User: How can a small protein grip a helical surface where greasy side chains lie among long, charged ones? The target is an RNA polymerase sigma-70 ECF-like HTH domain-containing protein from Flavobacteriaceae, and the binder is a 67-residue minibinder.

Target sequence: MENHFVEALKHNDEQIIKELYDNYRNSFLGFSKKYNIAKADSLDIYQEAFLAMRKHAISGKLLEVNSSFKTYLFGIGKHLIYKKLKEYASKRSYEQVLHKVESDYEEIVIESPDKLTKEQELLRHYFKQLGNSCQQMLTLSFYRGLTNEEIATLEGYENEAVVRSQKSRCLKTLKNLIKNPPK

Starting binder: SLDELLEALEKAAKAGDNEFPFLITLVIVALYGTKDPKVRETFERLREIYKDKNAVAYNSVDRGLKM

This is the structural model for those sequences.
């Protein structure tokens, strides 16, 4: 993640914060339209996502995130969209819209297909050796930047402690694959 | 192998590959607590490479070295 954006959020650099907010606002509103979210709700979600971004910068959480600022911000926004859609679903059926949000989380976008180096291929090889549930868990946590609570809500885990345990097991599996590669 | 992976991490870091930081950081975190001295030596070099280049990767290796 861009270090100067993290520092601006931590130190309340209002000029940089305003530029970041303005830079992604319209793209987020456009992104959220495909989920049939009302414009007013989309604006509220964007503002909430941006405030959460700042809280994560202050708490040091962004030091654990390896995605770009945009990817992380939109990851928080996707979670909030999912929560809003569950509220709509309690009033009426939104299964098709919920499936669309879920399918967006299933996509793993971690490569440039035409220009992988040997190093990138090796790292991808170990990641692809994980079962699909671990690939999804680690993508949501490390690439999308979702909290354990957010993952629990999205994926139907009982609570954040279950997610924490599963993530730890996935990392241990990856460590074991690296140390003991399959023949 | 571990040796091939450690070499790959360092080469990717030196190349300044910002398109692949997710997998680099994921492998760094997966290697936490590994007692092989080559892992610590690689983390020390990665910390210098990522200094002022990638805060997430820098902090990930720094955390691993302090464990």
């Amino acid at each position: 993640m861009e270090n100067h954006f993290v520092e601006a959020l931590k130190h309340n650099d209002e000029q940089i914060i305003k530029e970041l907010y303005d830079n992604y606002r319209n793209s987020f509103l456009g992104f959220s339209k495909k989920y049939n979210i009302a414009k007013a709700d989309s604006l509220d979600i964007y503002q909430e996502a941006f405030l959460a971004m700042r809280k994560h910068a202050i708490s040091g959480k962004l030091l654990e995130v390896n995605s770009s600022f945009k990817t992380y911000l939109f990851g928080i926004g996707k979670h909030l969209i999912y929560k809003k859609l569950k509220e709509y679903a309690s009033k009426r059926s939104y299964e098709q819209v919920l499936h669309k949000v879920e399918s967006d989380y299933e996509e793993i976008v971690i490569e440039s297909p035409d220009k992988l180096t040997k190093e990138q291929e090796l790292l991808r090889h170990y990641f692809k050796q994980l079962g699909n549930s671990c690939q999804q868990m680690l993508t949501l946590s490390f690439y999308r930047g979702l909290t354990n609570e957010e993952i629990a809500t999205l994926e139907g885990y009982e609570n954040e402690a279950v997610v924490r345990s599963q993530k730890s097991r996935c990392l241990k599996t990856l460590k074991n694959l690296i140390k003991n590669p399959p023949k | 192998s571990l040796d091939e992976l450690l070499e790959a991490l360092e080469k990717a870091a030196k190349a300044g590959d910002n398109e692949f930081p997710f997998l680099i950081t994921l492998v760094i975190v997966a290697l936490y607590g590994t007692k092989d001295p080559k892992v610590r030596e690689t983390f020390e070099r990665l910390r210098e490479i990522y200094k002022d280049k990638n805060a997430v990767a820098y902090n990930s290796v720094d955390r691993g070295l302090k464990m």

Model: It has to cover the nonpolar patches without burying unpaired charges. Every structure and outcome here is computed, not measured. Initially, the binder's second helix lies across target Leu123, Phe127, Phe142 and Leu174, with its first helix alongside. This is our first working design.

User: True or false: mutating the binder with Ser1Val+Phe22Leu+Asn59His changes predicted binding very little.

Model: False; predicted binding deteriorates, and no reliable placement emerges. Binder Ser1 had hydrogen-bonded to target Tyr126, and binder Phe22 had nestled among target Phe127, Thr139, Phe142 and Tyr143. Leucine may fill that aromatic pocket poorly, but no mutation is isolated.

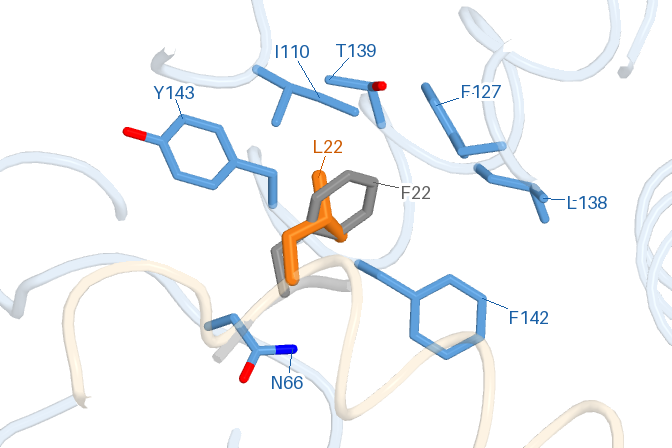
Phe22Leu near target Phe127, Phe142 and Tyr143, with the old side chain gray, the new one orange and target residues blue. Only one of the repeated predictions is pictured each time, with dashes for its possible hydrogen bonds; some don't hold up in repeat predictions, and the text doesn't count them.

User: Classify predicted binding after Phe22Leu+Leu23Val+Arg63Lys: increased, decreased or unchanged?

Model: Decreased, again without a trustworthy pose. Binder Leu23 had rested against target Leu123, Arg124 and Phe127, while binder Arg63 paired with target Glu64. Shrinking neighboring hydrophobic side chains plausibly weakens the second helix's grip.

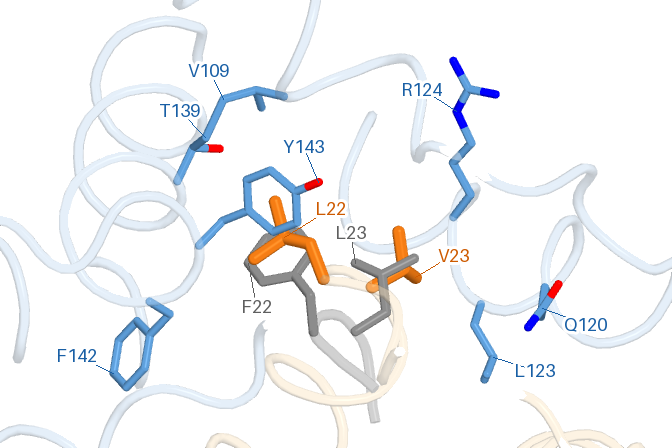
Phe22Leu+Leu23Val near target Leu123, Arg124 and Phe142.

User: Up, down or flat: predicted binding after Phe20Tyr+Leu26Thr+Val29Met?

Model: About flat, so the working design stays. Binder Tyr20 trades target Leu123 for Ile110 and hydrogen-bonds to the target's Glu111 backbone. Binder Thr26 only grazes the patch leucine covered, and Met29 keeps valine's partners. Gains and losses may cancel.

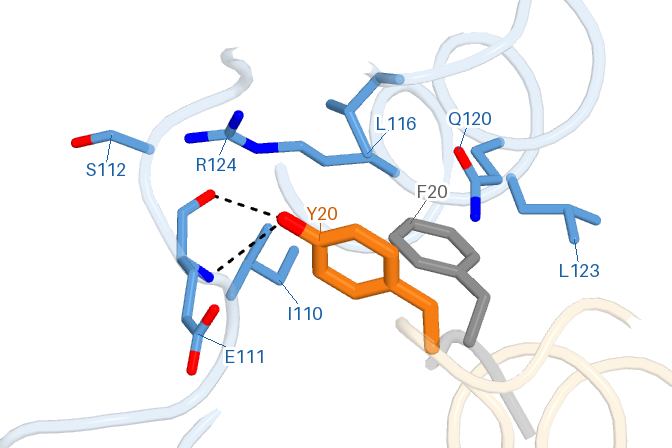
Phe20Tyr near target Ile110, Glu111 and Gln120.

User: True or false: Asp17Asn makes little predicted difference.

Model: True, and it is not kept. This binder loop residue loses its hydrogen bond to target Gln120, while binder Thr34 gains one to target Lys175, perhaps compensating.

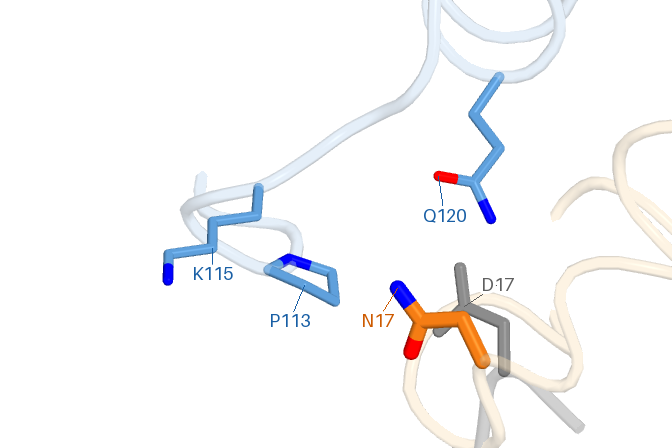
Asp17Asn near target Pro113, Lys115 and Gln120.

User: How would you classify the predicted effect of Ala8Phe+Phe22Tyr+Thr25Ser?

Model: Binding decreases, with no dependable pose. Binder Ala8 had sat against target Glu119, and Thr25 hardly reached the target. The bulk at binder position 8 or the hydroxyl entering Phe22's pocket could be responsible.

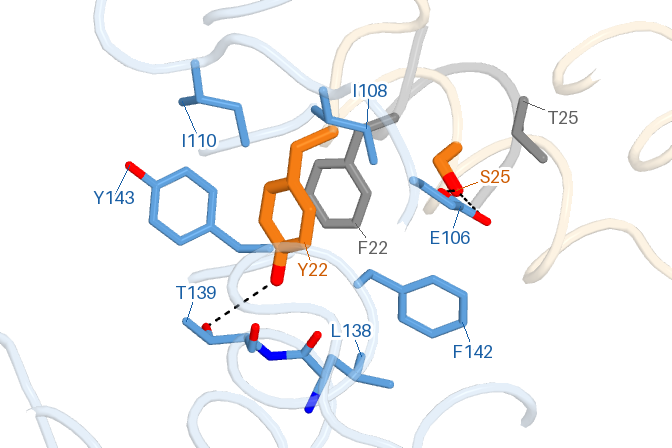
Phe22Tyr+Thr25Ser near target Thr139, Phe142 and Tyr143.

User: Is modelled binding up, down or flat with Ser1Ala+Leu9Ala+Tyr32Pro?

Model: Down, and the placement becomes uncertain. Binder Leu9 had touched target Leu123, and binder Tyr32's backbone had hydrogen-bonded to target Lys175. Alanine offers less nonpolar surface, and proline may distort the second helix.

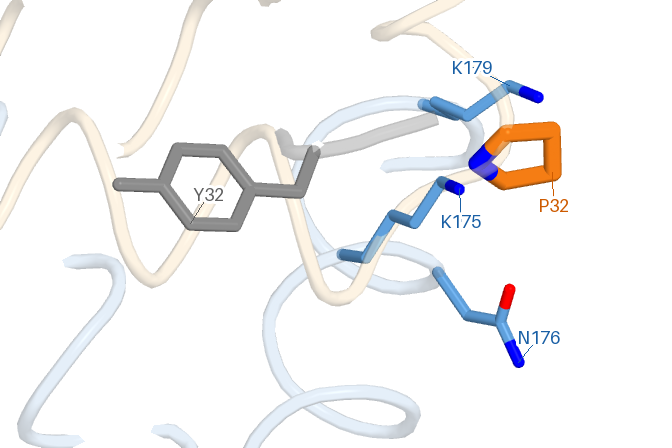
Tyr32Pro near target Lys175, Asn176 and Lys179, with the variant laid onto the earlier pose.

User: True or false: Glu4Ser leaves predicted binding much the same.

Model: True. Either side chain on the binder's first helix merely brushes target Leu122, so little seems at stake. The working design remains the starting sequence.

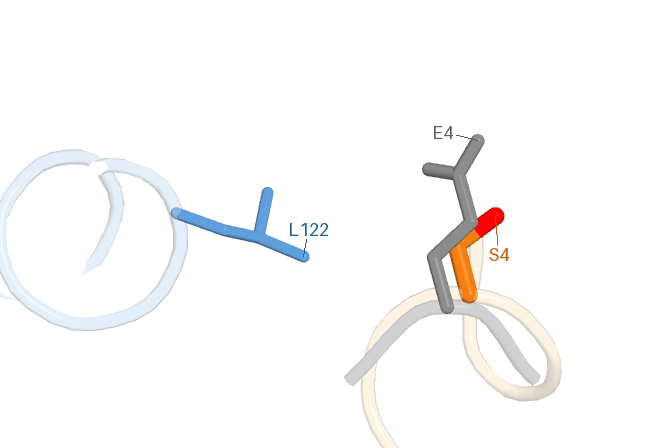
Glu4Ser beside target Leu122.

User: Does Asp17Asn+Ile49Thr+Ala57Val increase, decrease or preserve predicted binding?

Model: It increases it, and this becomes the working design. Binder Asn17 now hydrogen-bonds to the target's Lys115 backbone, while binder Ala12 engages target Glu119 and Gln120. Binder positions 49 and 57 make no lasting contact before or after. Since Asp17Asn alone was neutral, they may help indirectly.

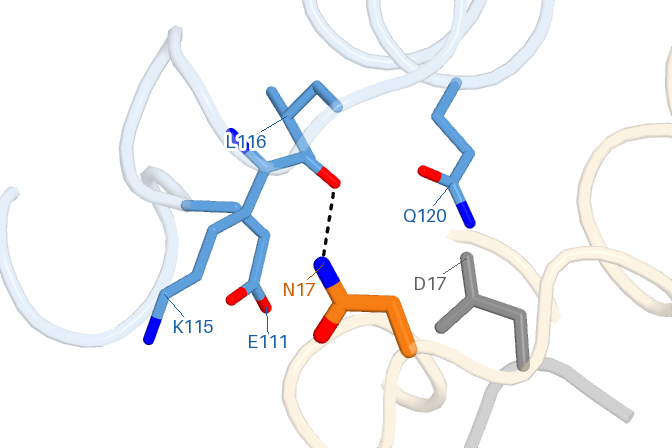
Asp17Asn near target Lys115, Leu116 and Gln120.

User: Up, down or flat for Asn18Ser+Phe20Leu+Arg63Ala?

Model: Sharply up in the predictions, and all three mutations are carried forward. The binder settles differently. Its Leu20 keeps target Leu116 and Gln120 but releases Leu123, and its Ser18 skims target Tyr143. On its fourth helix, Ala63 meets target Phe142, whereas the arginine had lost touch with the target. Binder Glu19 gains a hydrogen bond to target Gln120 and a salt bridge to Arg124. Smaller side chains may permit this seating, though the credit cannot be divided.

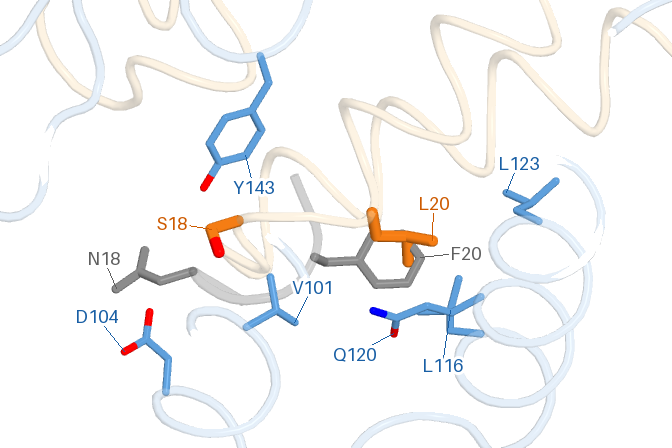
Phe20Leu+Asn18Ser near target Leu116, Gln120 and Tyr143, with the old binder laid onto the new pose.

User: True or false: Leu20Met+Phe22Tyr+Leu23Phe hardly alters predicted binding.

Model: False; predicted binding deteriorates greatly. The binder moves, its positions 20 and 23 lose their steady contacts, and its Tyr22 lies outside the aromatic pocket. The larger side chains may not fit this face together.

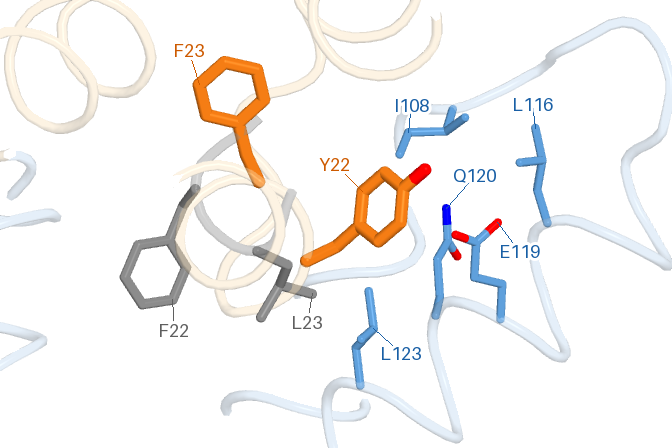
Phe22Tyr+Leu23Phe near target Ile108, Leu116 and Gln120, with the old binder laid onto the new pose.

User: Classify the predicted effect of Glu7Lys+Leu20Asp+Pro21Ala.

Model: A large decrease. Binder Asp20 bonds with target Gln120 and Arg124, but binder Glu19 loses those same partners as the complex rearranges. Binder positions 7 and 21 make little or no contact. The new salt bridge seems only to replace an existing one, while leucine's nonpolar contact with target Leu116 disappears.

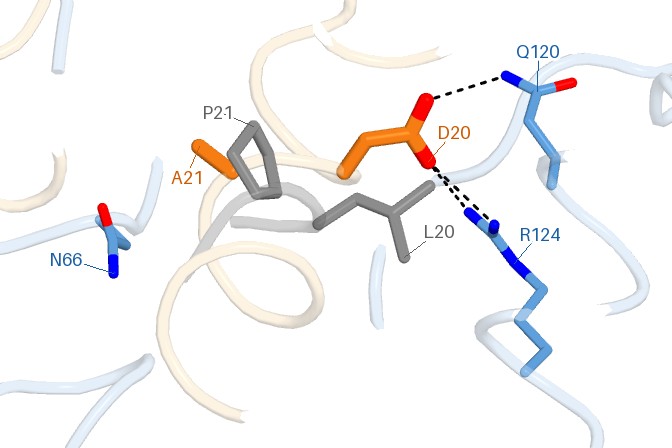
Leu20Asp+Pro21Ala near target Gln120 and Arg124, with the old binder laid onto the new pose.

User: Which way does predicted binding go with Ser60Lys?

Model: Far down. Binder Ser60, on the fourth helix, had hydrogen-bonded to the target's Phe142 backbone. Lysine scarcely reaches that residue, and the binder slides, breaking its Glu19 bonds to target Gln120 and Arg124. A long, charged chain probably cannot sit so close.

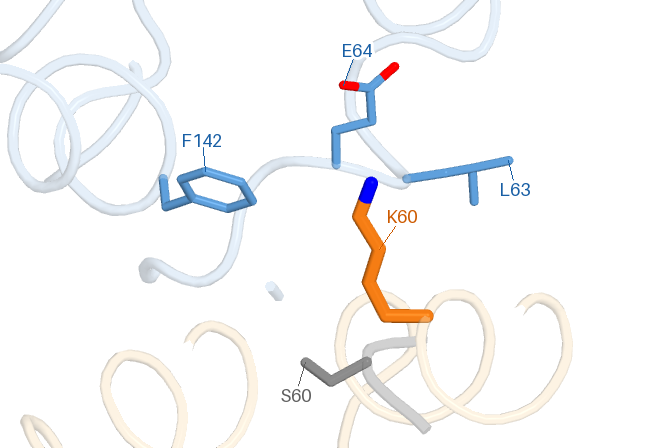
Ser60Lys near target Leu63, Glu64 and Phe142, with the old binder laid onto the new pose.

User: True or false: Leu23Ala+Leu26Met+Ser60Asn changes modelled binding very little.

Model: False; modelled binding worsens. Binder Asn60 preserves serine's hydrogen bonds, but binder Ala23 loses target Arg124 and Phe127, and binder Met26 swaps target Phe127 for Leu123. Binder Glu19's salt bridge also goes. Poorer coverage of target Phe127 is a plausible cause.

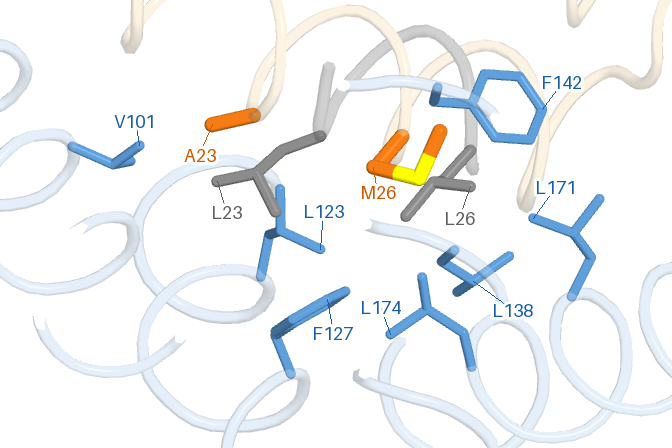
Leu26Met+Leu23Ala near target Leu123, Phe127 and Leu138.

User: Increased, decreased or unchanged: predicted binding with Leu20Tyr?

Model: Greatly decreased. Tyrosine keeps target Leu116 and Gln120 and adds a hydrogen bond to the latter's backbone. Yet the binder repositions, separating its Glu19 from target Gln120 and its Ala30 from target Leu171. Tyrosine was tolerated in an earlier combination, so its bulk may conflict with this particular seating.

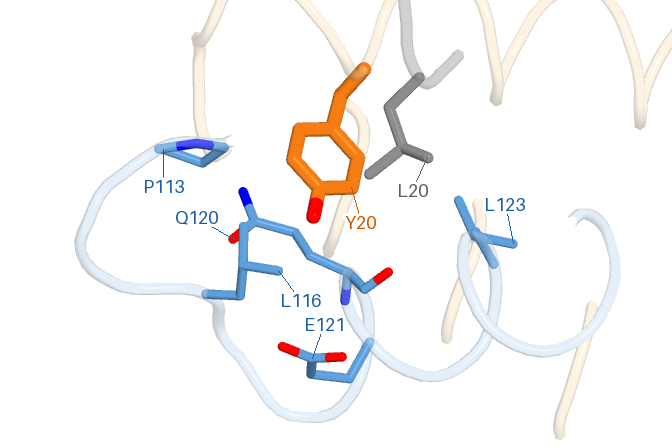
Leu20Tyr near target Leu116, Gln120 and Leu123, with the old binder laid onto the new pose.

User: Up, down or flat after Glu19Leu+Ala30Arg+Val56Glu?

Model: Predicted binding is far down, with an altered pose. Binder Leu19 cannot make glutamate's polar bonds, and binder Arg30 brings positive charge close to target Lys175, where alanine fitted. Binder Glu56 gains a salt bridge to target Lys83, apparently too little to compensate.

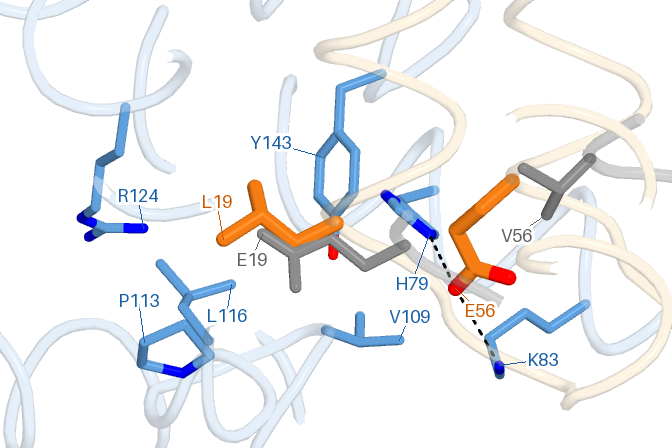
Glu19Leu+Val56Glu near target Lys83, Arg124 and Tyr143.

User: True or false: Pro21Ala alone has little predicted effect.

Model: False; predicted binding improves, and the mutation joins the working design. Neither residue steadily touches the target, but binder Asn17 gains a hydrogen bond to target Gln120. Alanine may steady the binder's second helix, a benefit perhaps masked when it accompanied Glu7Lys+Leu20Asp.

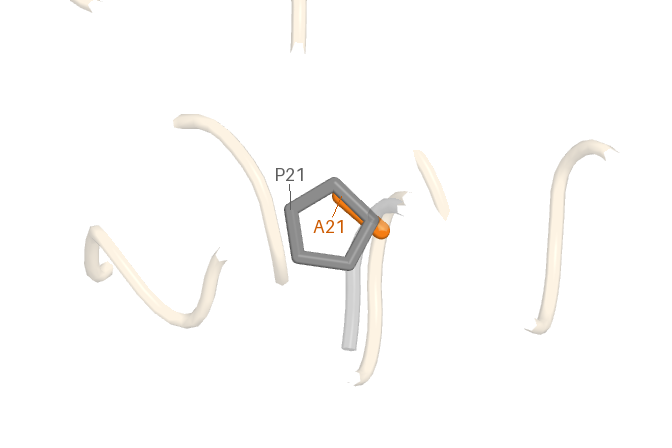
Pro21Ala, with no target residue close enough to be drawn.

User: Classify predicted binding after Leu20Ser+Ile24Phe+Met67Asp.

Model: Much decreased. Binder Met67, at the chain's end, had lain against target Phe142, Lys167 and Leu171; aspartate abandons them. Binder Ser20 still touches target Gln120, and binder position 24 still just grazes target Leu123, but the binder is displaced. Losing methionine's nonpolar cover may contribute.

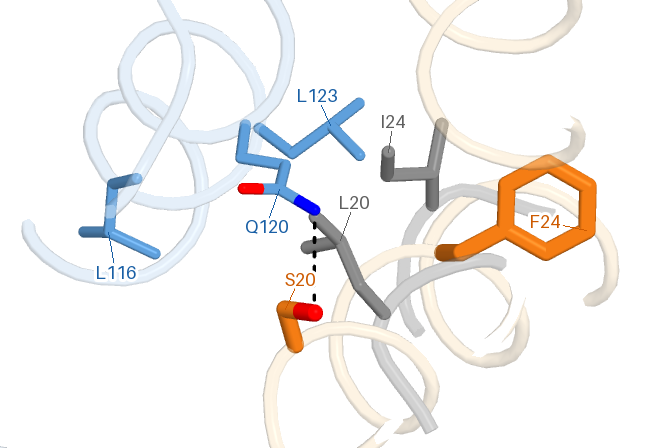
Leu20Ser+Ile24Phe near target Leu116, Gln120 and Leu123, with the old binder laid onto the new pose.

User: Up, down or flat: predicted binding after Ala63Trp?

Model: Far down. Tryptophan keeps alanine's contact with target Phe142, spreads over target Gly145 and Thr147, and hydrogen-bonds to the backbones of target Ser141 and Leu146. These added contacts do not explain the loss; crowding is one possibility.

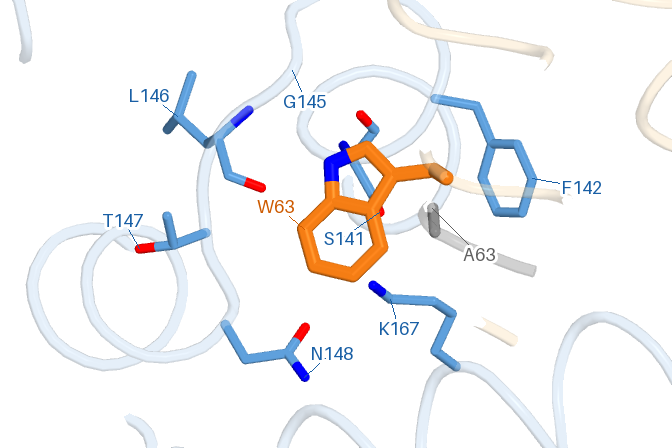
Ala63Trp near target Ser141, Phe142, Gly145 and Leu146.

User: Which design comes out best, and what does this target want?

Model: The best carries Asp17Asn+Asn18Ser+Phe20Leu+Pro21Ala+Ile49Thr+Ala57Val+Arg63Ala. It is predicted to bind far better than the start, with a confidently modelled interface.

Final binder: SLDELLEALEKAAKAGNSELAFLITLVIVALYGTKDPKVRETFERLRETYKDKNAVVYNSVDAGLKM

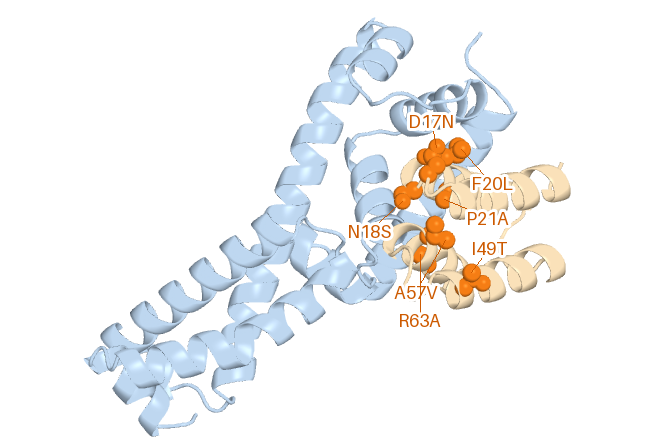
The whole final complex, with the target pale blue, the binder pale orange and side chains that differ from the start as orange spheres.

The predictions favor a nonpolar second helix on the binder, with Phe22, Leu23 and Leu26 around target Phe127 and Phe142, and Val27, Ala30 and Leu31 along the target helix running through Leu171 and Ile178. Every variant replacing binder Phe22 fares worse, though each carries other mutations.

At the polar edge, they favor binder Asn17 and Glu19 facing target Gln120, with the glutamate also pairing with target Arg124, followed by binder Leu20 and helix-friendly Ala21. Around target Phe142, they favor a compact hydrogen-bonding residue at binder position 60, a small one at 63 and, less certainly, nonpolar methionine at 67.

In this seating, the clearest things to avoid are tyrosine at binder position 20, lysine at 60 and tryptophan at 63. Positive charge beside target Lys175 is also suspect. Extra contacts alone do not ensure better predicted binding, especially when they displace existing ones.